The target is an ATP-dependent DNA helicase from asterids.

Target sequence: MVVFGLPVPSNKIDGVLENRLLLEEMSYDREALKRQHQNLLPQLNIEQLSVYNAVTDSIENRKQILMFVYGHGGTGKTFLWTTIISDLRSEGKIVLAVAASGIASLFLPSGTTAHSRFKIPIDLTEKKSCDIKKRTFLADLLHRTSLIVWDEAPMSDRRCFEFLDRSLRDVLDCDDQLFGGIYVLLGGDFRKTLLLNSTEFIPMAVLQNLFTM

Starting antibody Fv, numbered sequentially along each chain: VH: DVQLQESGPSLVKPSQTLSLTCSVTGDSISRSVWSWIRKFPGNRLEYMGYVIREDITNYNPSLKSRISITRDTSKNQYYLDLNSVTTEDTATYYCANLVKDYWGQGTLVTVSA VL: DIVLTQSPATLSVTPGNSVSLSCRASQSVEDYLHWYQQKSHESPRLLIKAGDILMSGIPSRFSGSGSGTDFTLSINSVETEDFGMYFCQQTLTALVTFGGGTKLEIK

Predicted structure:
Amino acid sequence: MVVFGLPVPSNKIDGVLENRLLLEEMSYDREALKRQHQNLLPQLNIEQLSVYNAVTDSIENRKQILMFVYGHGGTGKTFLWTTIISDLRSEGKIVLAVAASGIASLFLPSGTTAHSRFKIPIDLTEKKSCDIKKRTFLADLLHRTSLIVWDEAPMSDRRCFEFLDRSLRDVLDCDDQLFGGIYVLLGGDFRKTLLLNSTEFIPMAVLQNLFTM
Amino acid sequence: DVQLQESGPSLVKPSQTLSLTCSVTGDSISRSVWSWIRKFPGNRLEYMGYVIREDITNYNPSLKSRISITRDTSKNQYYLDLNSVTTEDTATYYCANLVKDYWGQGTLVTVSA
Amino acid sequence: DIVLTQSPATLSVTPGNSVSLSCRASQSVEDYLHWYQQKSHESPRLLIKAGDILMSGIPSRFSGSGSGTDFTLSINSVETEDFGMYFCQQTLTALVTFGGGTKLEIK
Repeated sequence: MVVFGLPVPSNKIDGVLENRLLLEEMSYDREALKRQHQNLLPQLNIEQLSVYNAVTDSIENRKQILMFVYGHGGTGKTFLWTTIISDLRSEGKIVLAVAASGIASLFLPSGTTAHSRFKIPIDLTEKKSCDIKKRTFLADLLHRTSLIVWDEAPMSDRRCFEFLDRSLRDVLDCDDQLFGGIYVLLGGDFRKTLLLNSTEFIPMAVLQNLFTM
Repeated sequence: DVQLQESGPSLVKPSQTLSLTCSVTGDSISRSVWSWIRKFPGNRLEYMGYVIREDITNYNPSLKSRISITRDTSKNQYYLDLNSVTTEDTATYYCANLVKDYWGQGTLVTVSA
Repeated sequence: DIVLTQSPATLSVTPGNSVSLSCRASQSVEDYLHWYQQKSHESPRLLIKAGDILMSGIPSRFSGSGSGTDFTLSINSVETEDFGMYFCQQTLTALVTFGGGTKLEIK
């Protein structure tokens, strides 16, 4: 992409070119993303706009690390995600968009499964953390990540979130912050799971920061 | 507790600009979505528009050429300006946050010569 | 614009009886339909969110049902404090619209 075509300080160019995960995340057409964001934002409904404003405020003011979005399925969660992600990526921020399933990830801008992105073990009973090692391309990507968007969160085992939190605290050397200080936005349609409050899927310690504003 | 309070003139002459202020206490207007809604005689409610950040507004298309919604976060206030009013703009005007179910008491504005 | 048609316009009921209020949308609003109560000299108050979610602090005699285009607000055993205006509202689209309202009054 554009990075290796620029006459810039060589040490920054060399680092980006060696880490293909970073190169992918830095290769977006920012002007196209800005136009996409400007087109989508006025189309959000009131509830989506409230979430959008809360997310952007929290990231700008470093107020919350974990945010949870309830939503009735099929009504524009993808639309909301795309509006948020295009905004942040147009500013050069790294946003990792994941979902519980491969099919759901196809509806996210440059999305992947959470298991693939974060090396979450398939057998949650045999391991206590994600397979994320320090000094890897993935660890470097995570050091530079501003936001993780995790769609269909209610479809994931609670231990997946606990493993990621533990792993990020370790890899990022930040034991005193949820997810090692990375902002996490969870989404899902909890109405179809009957009487489930979204707070019941996530440990109370993880959720306490969501509601302290 | 959160309170929203509308203030402004109760009588405006046709062709003038209707200007209202919503003062918010107990919550910050820098978060969420802040709206104006009016209720006409006969109980018809009309959503007028919202403001979130200074450069992000959205207005009911029927009002788009006449309406402006702005805010001042240092005063925790947001505003409605409706230009070129007619007697058909006579209504009770509410400031509101529909997501959090915050409503002001409403202020009746009569447009008459 | 999504038009919400409420019926009846006025509903007279003796306290203790049950009533149903109707809201019909000109196109599907899925479950993005909400019910408000407005008593004389008060601000609107949200009763039911998303078709059937009863808001905290609202008596259990209120309930909502329906999806898509046809929605119903039910009040079991109406009490004297329930008289006033009831509005439905859709938030599916960026342009929020309201129904024309139903006046609930003592018979």

All structures here are predicted, and the binding outcomes are computed from them rather than measured.

## Light-chain E30L

Light-chain E30, in CDR-L1, only grazes target H72. Is replacing it with leucine predicted to help or harm binding?

It harms predicted binding badly. The mutant cannot be placed on the target with confidence, and so faint a contact does not explain the loss. The starting design remains the parent, the best design so far.

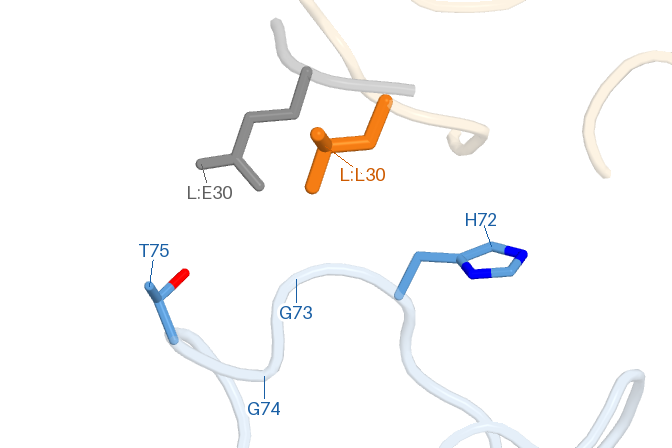
Light-chain E30L near target H72 and G73, with the old side chain gray, the new one orange and target residues blue. Here and below, any dashes link polar atoms that lie close in one sampled model; the text follows the consensus of the predictions, so the two can differ.

## Light-chain Y32F

Light-chain Y32, in CDR-L1, rests against target E47. How is a mutant with phenylalanine here expected to compare with the parent?

It probably matches the parent, which is kept. Without its hydroxyl, the ring has no consistent target contact, suggesting that its contact with target E47 adds little.

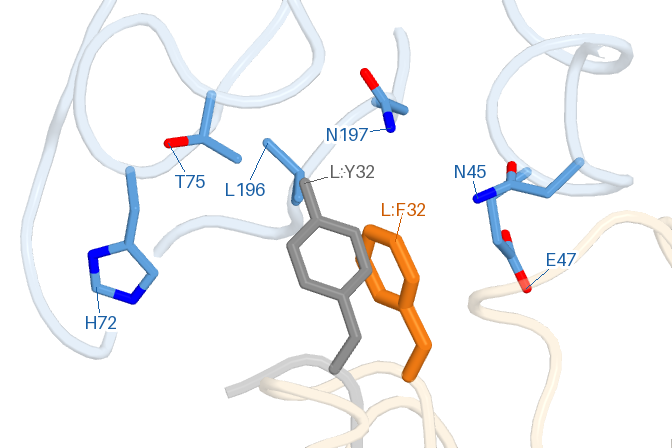
Light-chain Y32F with target N45, E47 and H72.

## Heavy-chain R31H+I52V and light-chain T93S

Heavy-chain R31 (CDR-H1) brushes target D57, heavy-chain I52 (CDR-H2) brushes target L49 and N53, and light-chain T93 (CDR-L3) just reaches target N45. Do these replacements together reduce predicted affinity?

Yes, sharply, and all are dropped. No reliable binding arrangement emerges. The light original contacts do not account for this, and no single replacement can be blamed.

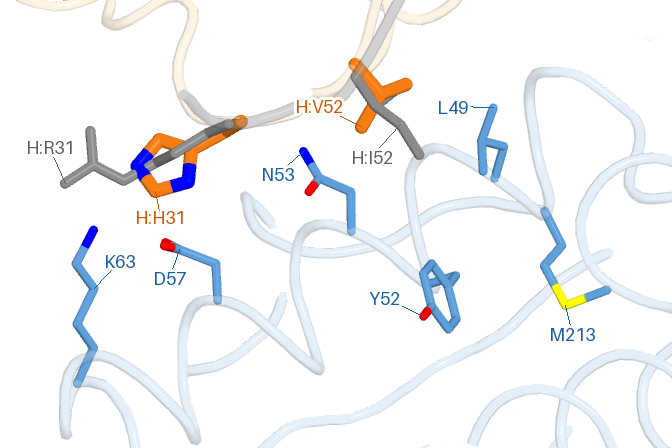
Heavy-chain R31H+I52V with target L49, N53 and D57.

## Heavy-chain R53L

Heavy-chain R53, in CDR-H2, lies against target Y52 and forms a salt bridge with target E60. Should we expect leucine to leave binding intact or change it?

Expect a change for the worse, so the parent stays. The mutant's placement is uncertain. Leucine offers neither a charge nor side-chain hydrogen bonds, so it probably suits this polar patch poorly.

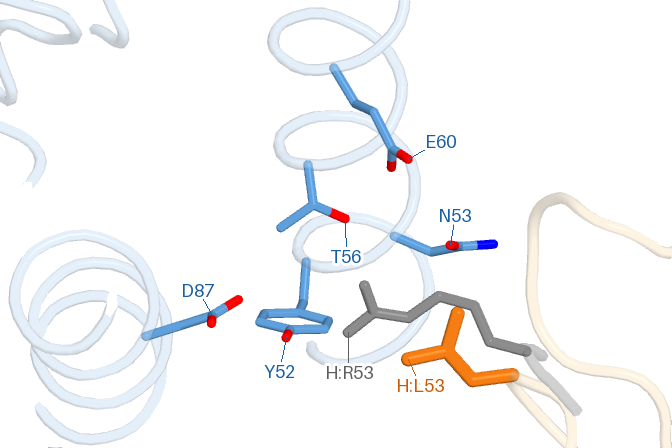
Heavy-chain R53L with target Y52, T56 and E60.

## Light-chain D31H

Light-chain D31, in CDR-L1, hydrogen-bonds to target H72. Does predicted binding rise with histidine in its place?

No, it stays about level, and the replacement is not kept. Histidine bonds to target R191 instead, while heavy-chain E54 gains a hydrogen bond to target H37. The new polar contacts seem to be worth about as much as the old one.

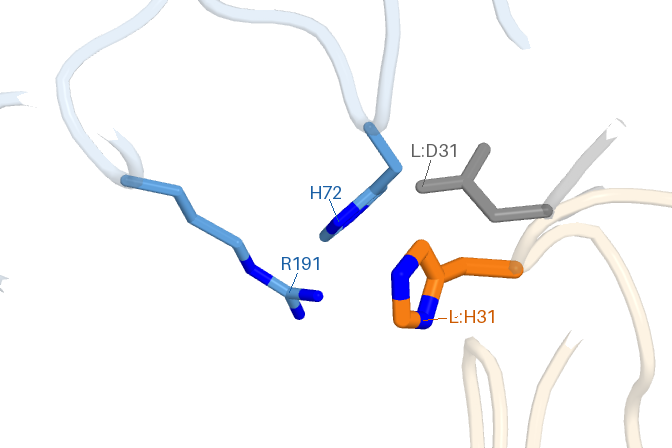
Light-chain D31H with target H72 and R191.

## Heavy-chain R53K

The parent's heavy-chain R53 still touches target Y52 and pairs with target E60. Does lysine help or harm modelled binding?

It helps, and this mutant becomes the parent. Lysine keeps the salt bridge and exchanges the packing against target Y52 for a hydrogen bond to target T56. Heavy-chain I52 settles against target L49, although heavy-chain E54 comes near the like-charged target E60. Taken with the leucine result, this suggests that the site favors a positive charge and accommodates lysine's smaller tip better than arginine's.

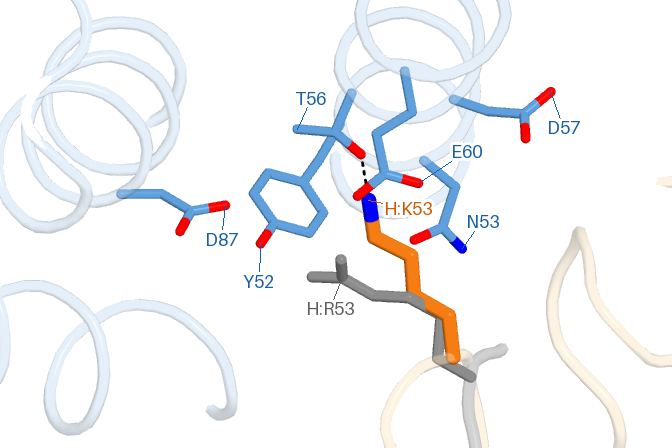
Heavy-chain R53K with target Y52, T56 and E60.

## Light-chain L92G

Light-chain L92, in CDR-L3, makes a backbone hydrogen bond to target N45. How does glycine here compare with the parent in predicted binding?

It probably does about as well, and leucine stays. Glycine only skims target N45, so neither the leucine side chain nor that particular bond appears essential.

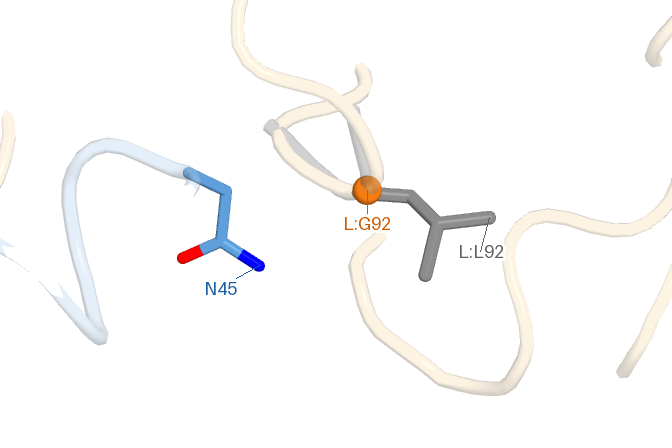
Light-chain L92G beside target N45.

## Heavy-chain S32D

Heavy-chain S32, in CDR-H1, hydrogen-bonds through its backbone to target N53. Does aspartate reduce the computed affinity?

No, it raises it, and the replacement is carried forward. The backbone bond persists. Heavy-chain K53 now leans on target Y52 and loses its salt bridge to target E60, while heavy-chain E54 is no longer close to that same glutamate. Aspartate adds no contact of its own, so the benefit may be indirect, perhaps through a loop adjustment that eases repulsion.

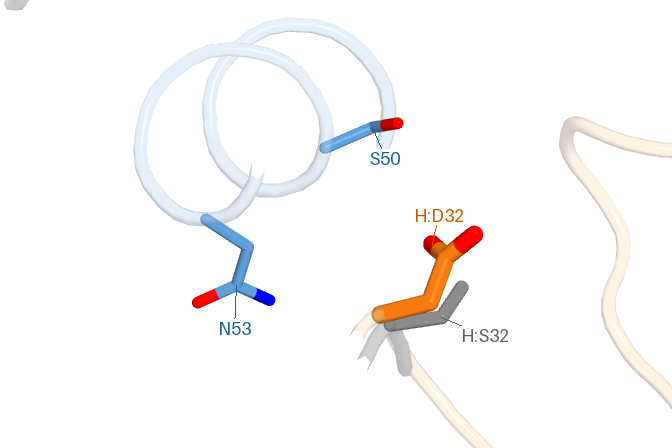
Heavy-chain S32D with target S50 and N53.

## Heavy-chain R31Y+V33Q and light-chain D31M

In this parent, heavy-chain R31 lies against target D57, near the like-charged target K63. Heavy-chain V33, also in CDR-H1, touches target L49, and light-chain D31 bonds to target H72. Should we expect these replacements to leave binding intact or change it?

Expect a change for the better, and all three enter the parent. Heavy-chain Y31 covers target D57 without bringing a positive charge near target K63. Heavy-chain Q33 packs against target I46 and L49, and its amide reaches the backbone of I46 with a hydrogen bond. Light-chain M31 rests on target H72. Both the relief of repulsion and glutamine's longer reach could contribute, but this mutant cannot separate the effects.

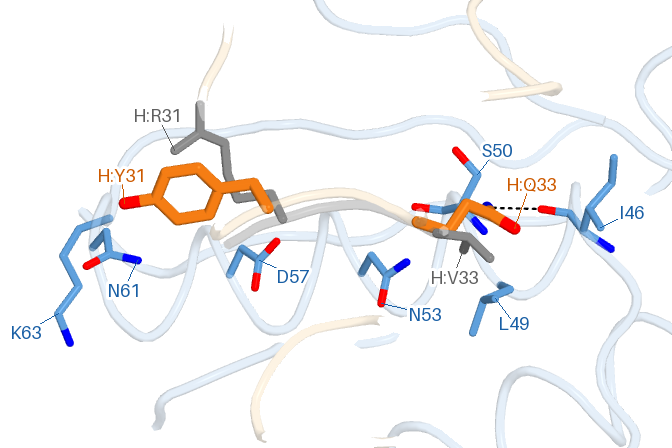
Heavy-chain R31Y+V33Q with target I46, L49, D57 and K63.

## Heavy-chain Y31R

Heavy-chain Y31 now sits against target D57. Does predicted binding rise when it alone returns to arginine?

No, it falls steeply, and tyrosine stays. Arginine keeps the packing and even forms a salt bridge with target D57. However, heavy-chain Q33 loses its hold on target I46, and heavy-chain K53 leaves target T56 to bond with target Y52 and D87. Tyrosine matters in this parent, possibly because it keeps neighboring residues aligned with their partners.

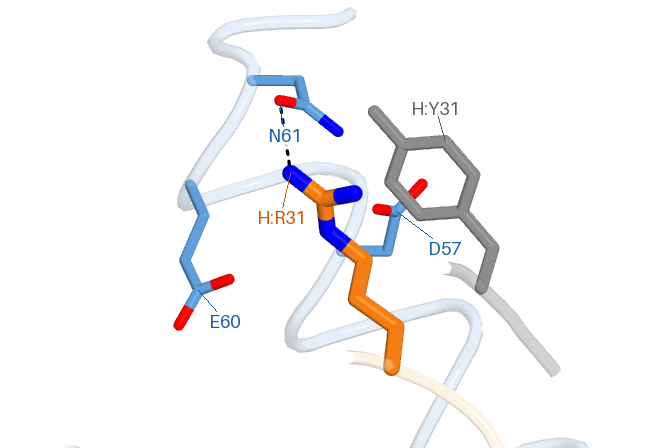
Heavy-chain Y31R with target D57, E60 and N61.

## Light-chain E30Q

Light-chain E30 has no lasting target contact in the current parent. Is glutamine, similar in size but uncharged, predicted to help or harm binding?

It harms predicted binding greatly and is discarded. The complex has no dependable geometry. Since leucine and glutamine both remove the negative charge, that charge may matter for loop shape or longer-range attraction, but direct contacts give no explanation.

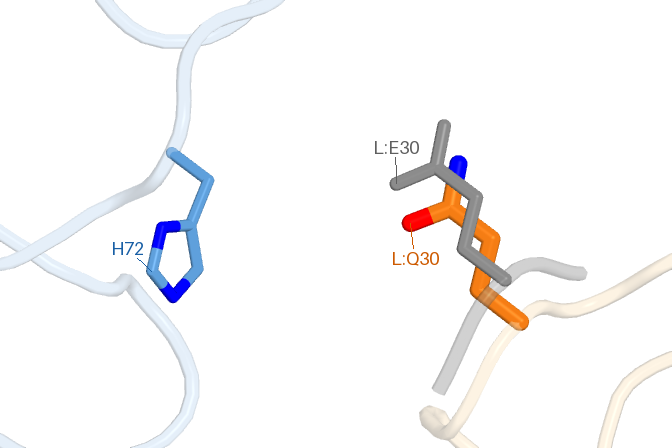
Light-chain E30Q with target H72.

## Heavy-chain Y31R+Q33A+I52H

Heavy-chain Y31 touches target D57, heavy-chain Q33 engages target I46 and L49, and heavy-chain I52 also meets L49. How is this triple mutant expected to compare with the parent?

It probably falls far short, so the parent stands. The antibody shifts on the target. Heavy-chain R31 forms a salt bridge with target D57, heavy-chain H52 touches target L41 and bonds to target N53, and heavy-chain A33 scarcely reaches target L49 and N53. Hydrogen bonds appear elsewhere, but those from heavy-chain K53 to target T56 and light-chain T91 to target N45 vanish. Poorer packing around target I46 and L49 may contribute, though heavy-chain Y31R alone already causes a large loss.

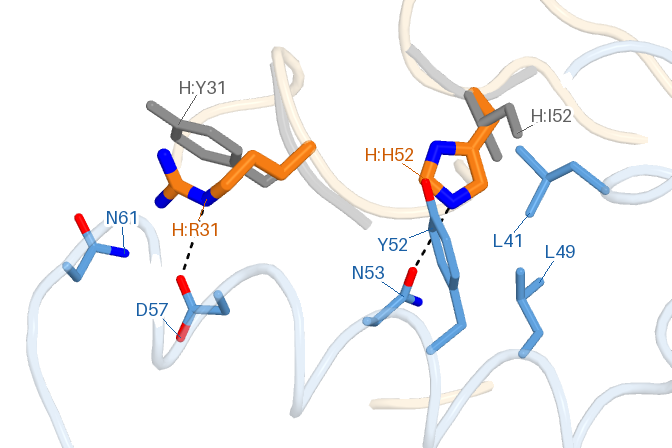
Heavy-chain Y31R+I52H with target L41, L49, N53 and D57, with the parent overlaid on the mutant's pose.

## Heavy-chain Y31R+D32S+Q33A

Heavy-chain D32 now lightly touches target N53 and D57. It lies between heavy-chain Y31, on target D57, and heavy-chain Q33, on target I46 and L49. Does replacing all three reduce predicted affinity?

Yes, it reduces it, and none is kept. The pose moves, with heavy-chain R31 forming salt bridges to target D57 and E60 and heavy-chain S32 making a backbone bond to target N53. Heavy-chain A33 hardly meets target L49, heavy-chain I52 slides from target L49 to L41, and heavy-chain K53 trades target T56 for H37. The new charge pairs apparently cannot make up for the lost contacts, though the replacements' separate roles are unresolved.

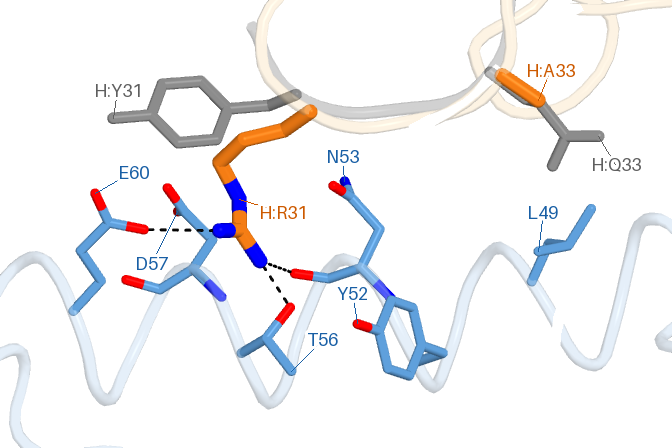
Heavy-chain Y31R+Q33A with target L49, D57 and E60, with the parent overlaid on the mutant's pose.

## Heavy-chain L98F

Heavy-chain L98, in CDR-H3, nestles against target I46. Does modelled binding rise with phenylalanine?

No, it drops a long way, and leucine is retained. No convincing bound arrangement is found. A larger, rigid ring may not fit where several binder side chains already surround target I46.

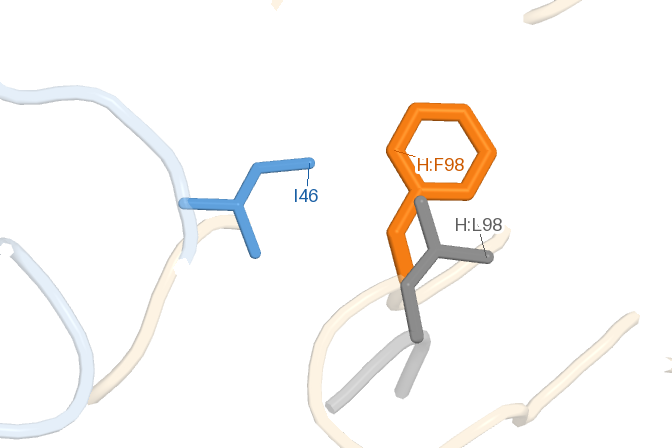
Heavy-chain L98F beside target I46.

## Heavy-chain D32T

Heavy-chain D32 makes only glancing contact with target N53 and D57. Should we expect threonine to leave binding intact or change it?

Expect a large change for the worse, so aspartate stays. The mutant cannot be reliably positioned, and the contacts do not show why. Serine and aspartate both allow a defined complex, so threonine's branching next to the backbone may disturb CDR-H1.

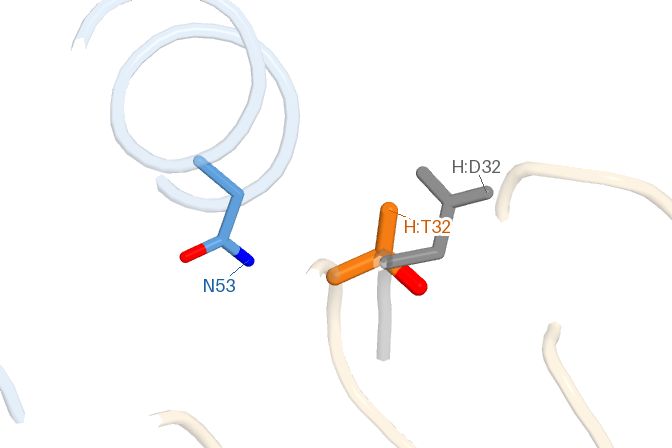
Heavy-chain D32T beside target N53.

## What the predictions favor

The best design carries heavy-chain R31Y+S32D+V33Q+R53K and light-chain D31M. Its predicted binding is far better than that of the starting design, and its interface is modelled with moderate confidence.

Final sequence: VH: DVQLQESGPSLVKPSQTLSLTCSVTGDSISYDQWSWIRKFPGNRLEYMGYVIKEDITNYNPSLKSRISITRDTSKNQYYLDLNSVTTEDTATYYCANLVKDYWGQGTLVTVSA VL: DIVLTQSPATLSVTPGNSVSLSCRASQSVEMYLHWYQQKSHESPRLLIKAGDILMSGIPSRFSGSGSGTDFTLSINSVETEDFGMYFCQQTLTALVTFGGGTKLEIK

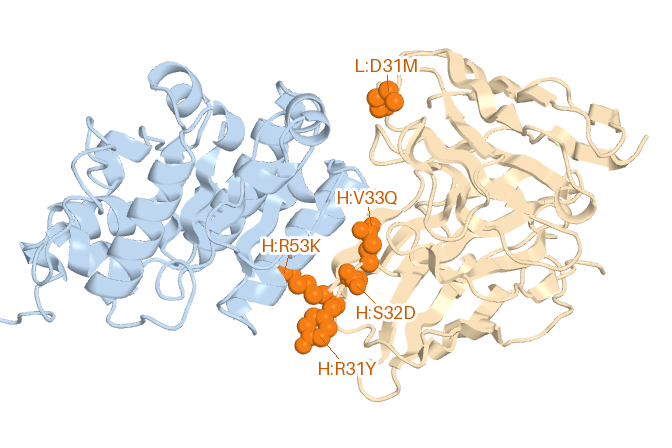
The whole final complex, with the target pale blue, the binder pale orange and side chains that differ from the start as orange spheres.

The predictions favor close packing around target I46 and L49. Aliphatic heavy-chain L98 and V99 and light-chain V96 meet I46, while heavy-chain Y50 and I52 meet L49. Heavy-chain Q33 spans both, although its own benefit is not isolated. Polar contacts flank this core, with light-chain H34 and T91 bonding to target E47 and heavy-chain N58 to the backbone of target P42.

Along the target helix from Y52 to E60, the preferred heavy-chain residues are tyrosine at 31, aspartate at 32 and lysine at 53, where the lysine ends up bonding to target T56 and pairing with target D57. Light-chain positions 31, 32 and 92 appear more tolerant.

The predictions argue against neutralizing light-chain E30 and, in the heavy chain, against phenylalanine at 98, threonine at 32, leucine at 53 or a return to arginine at 31, despite the salt bridge it offers.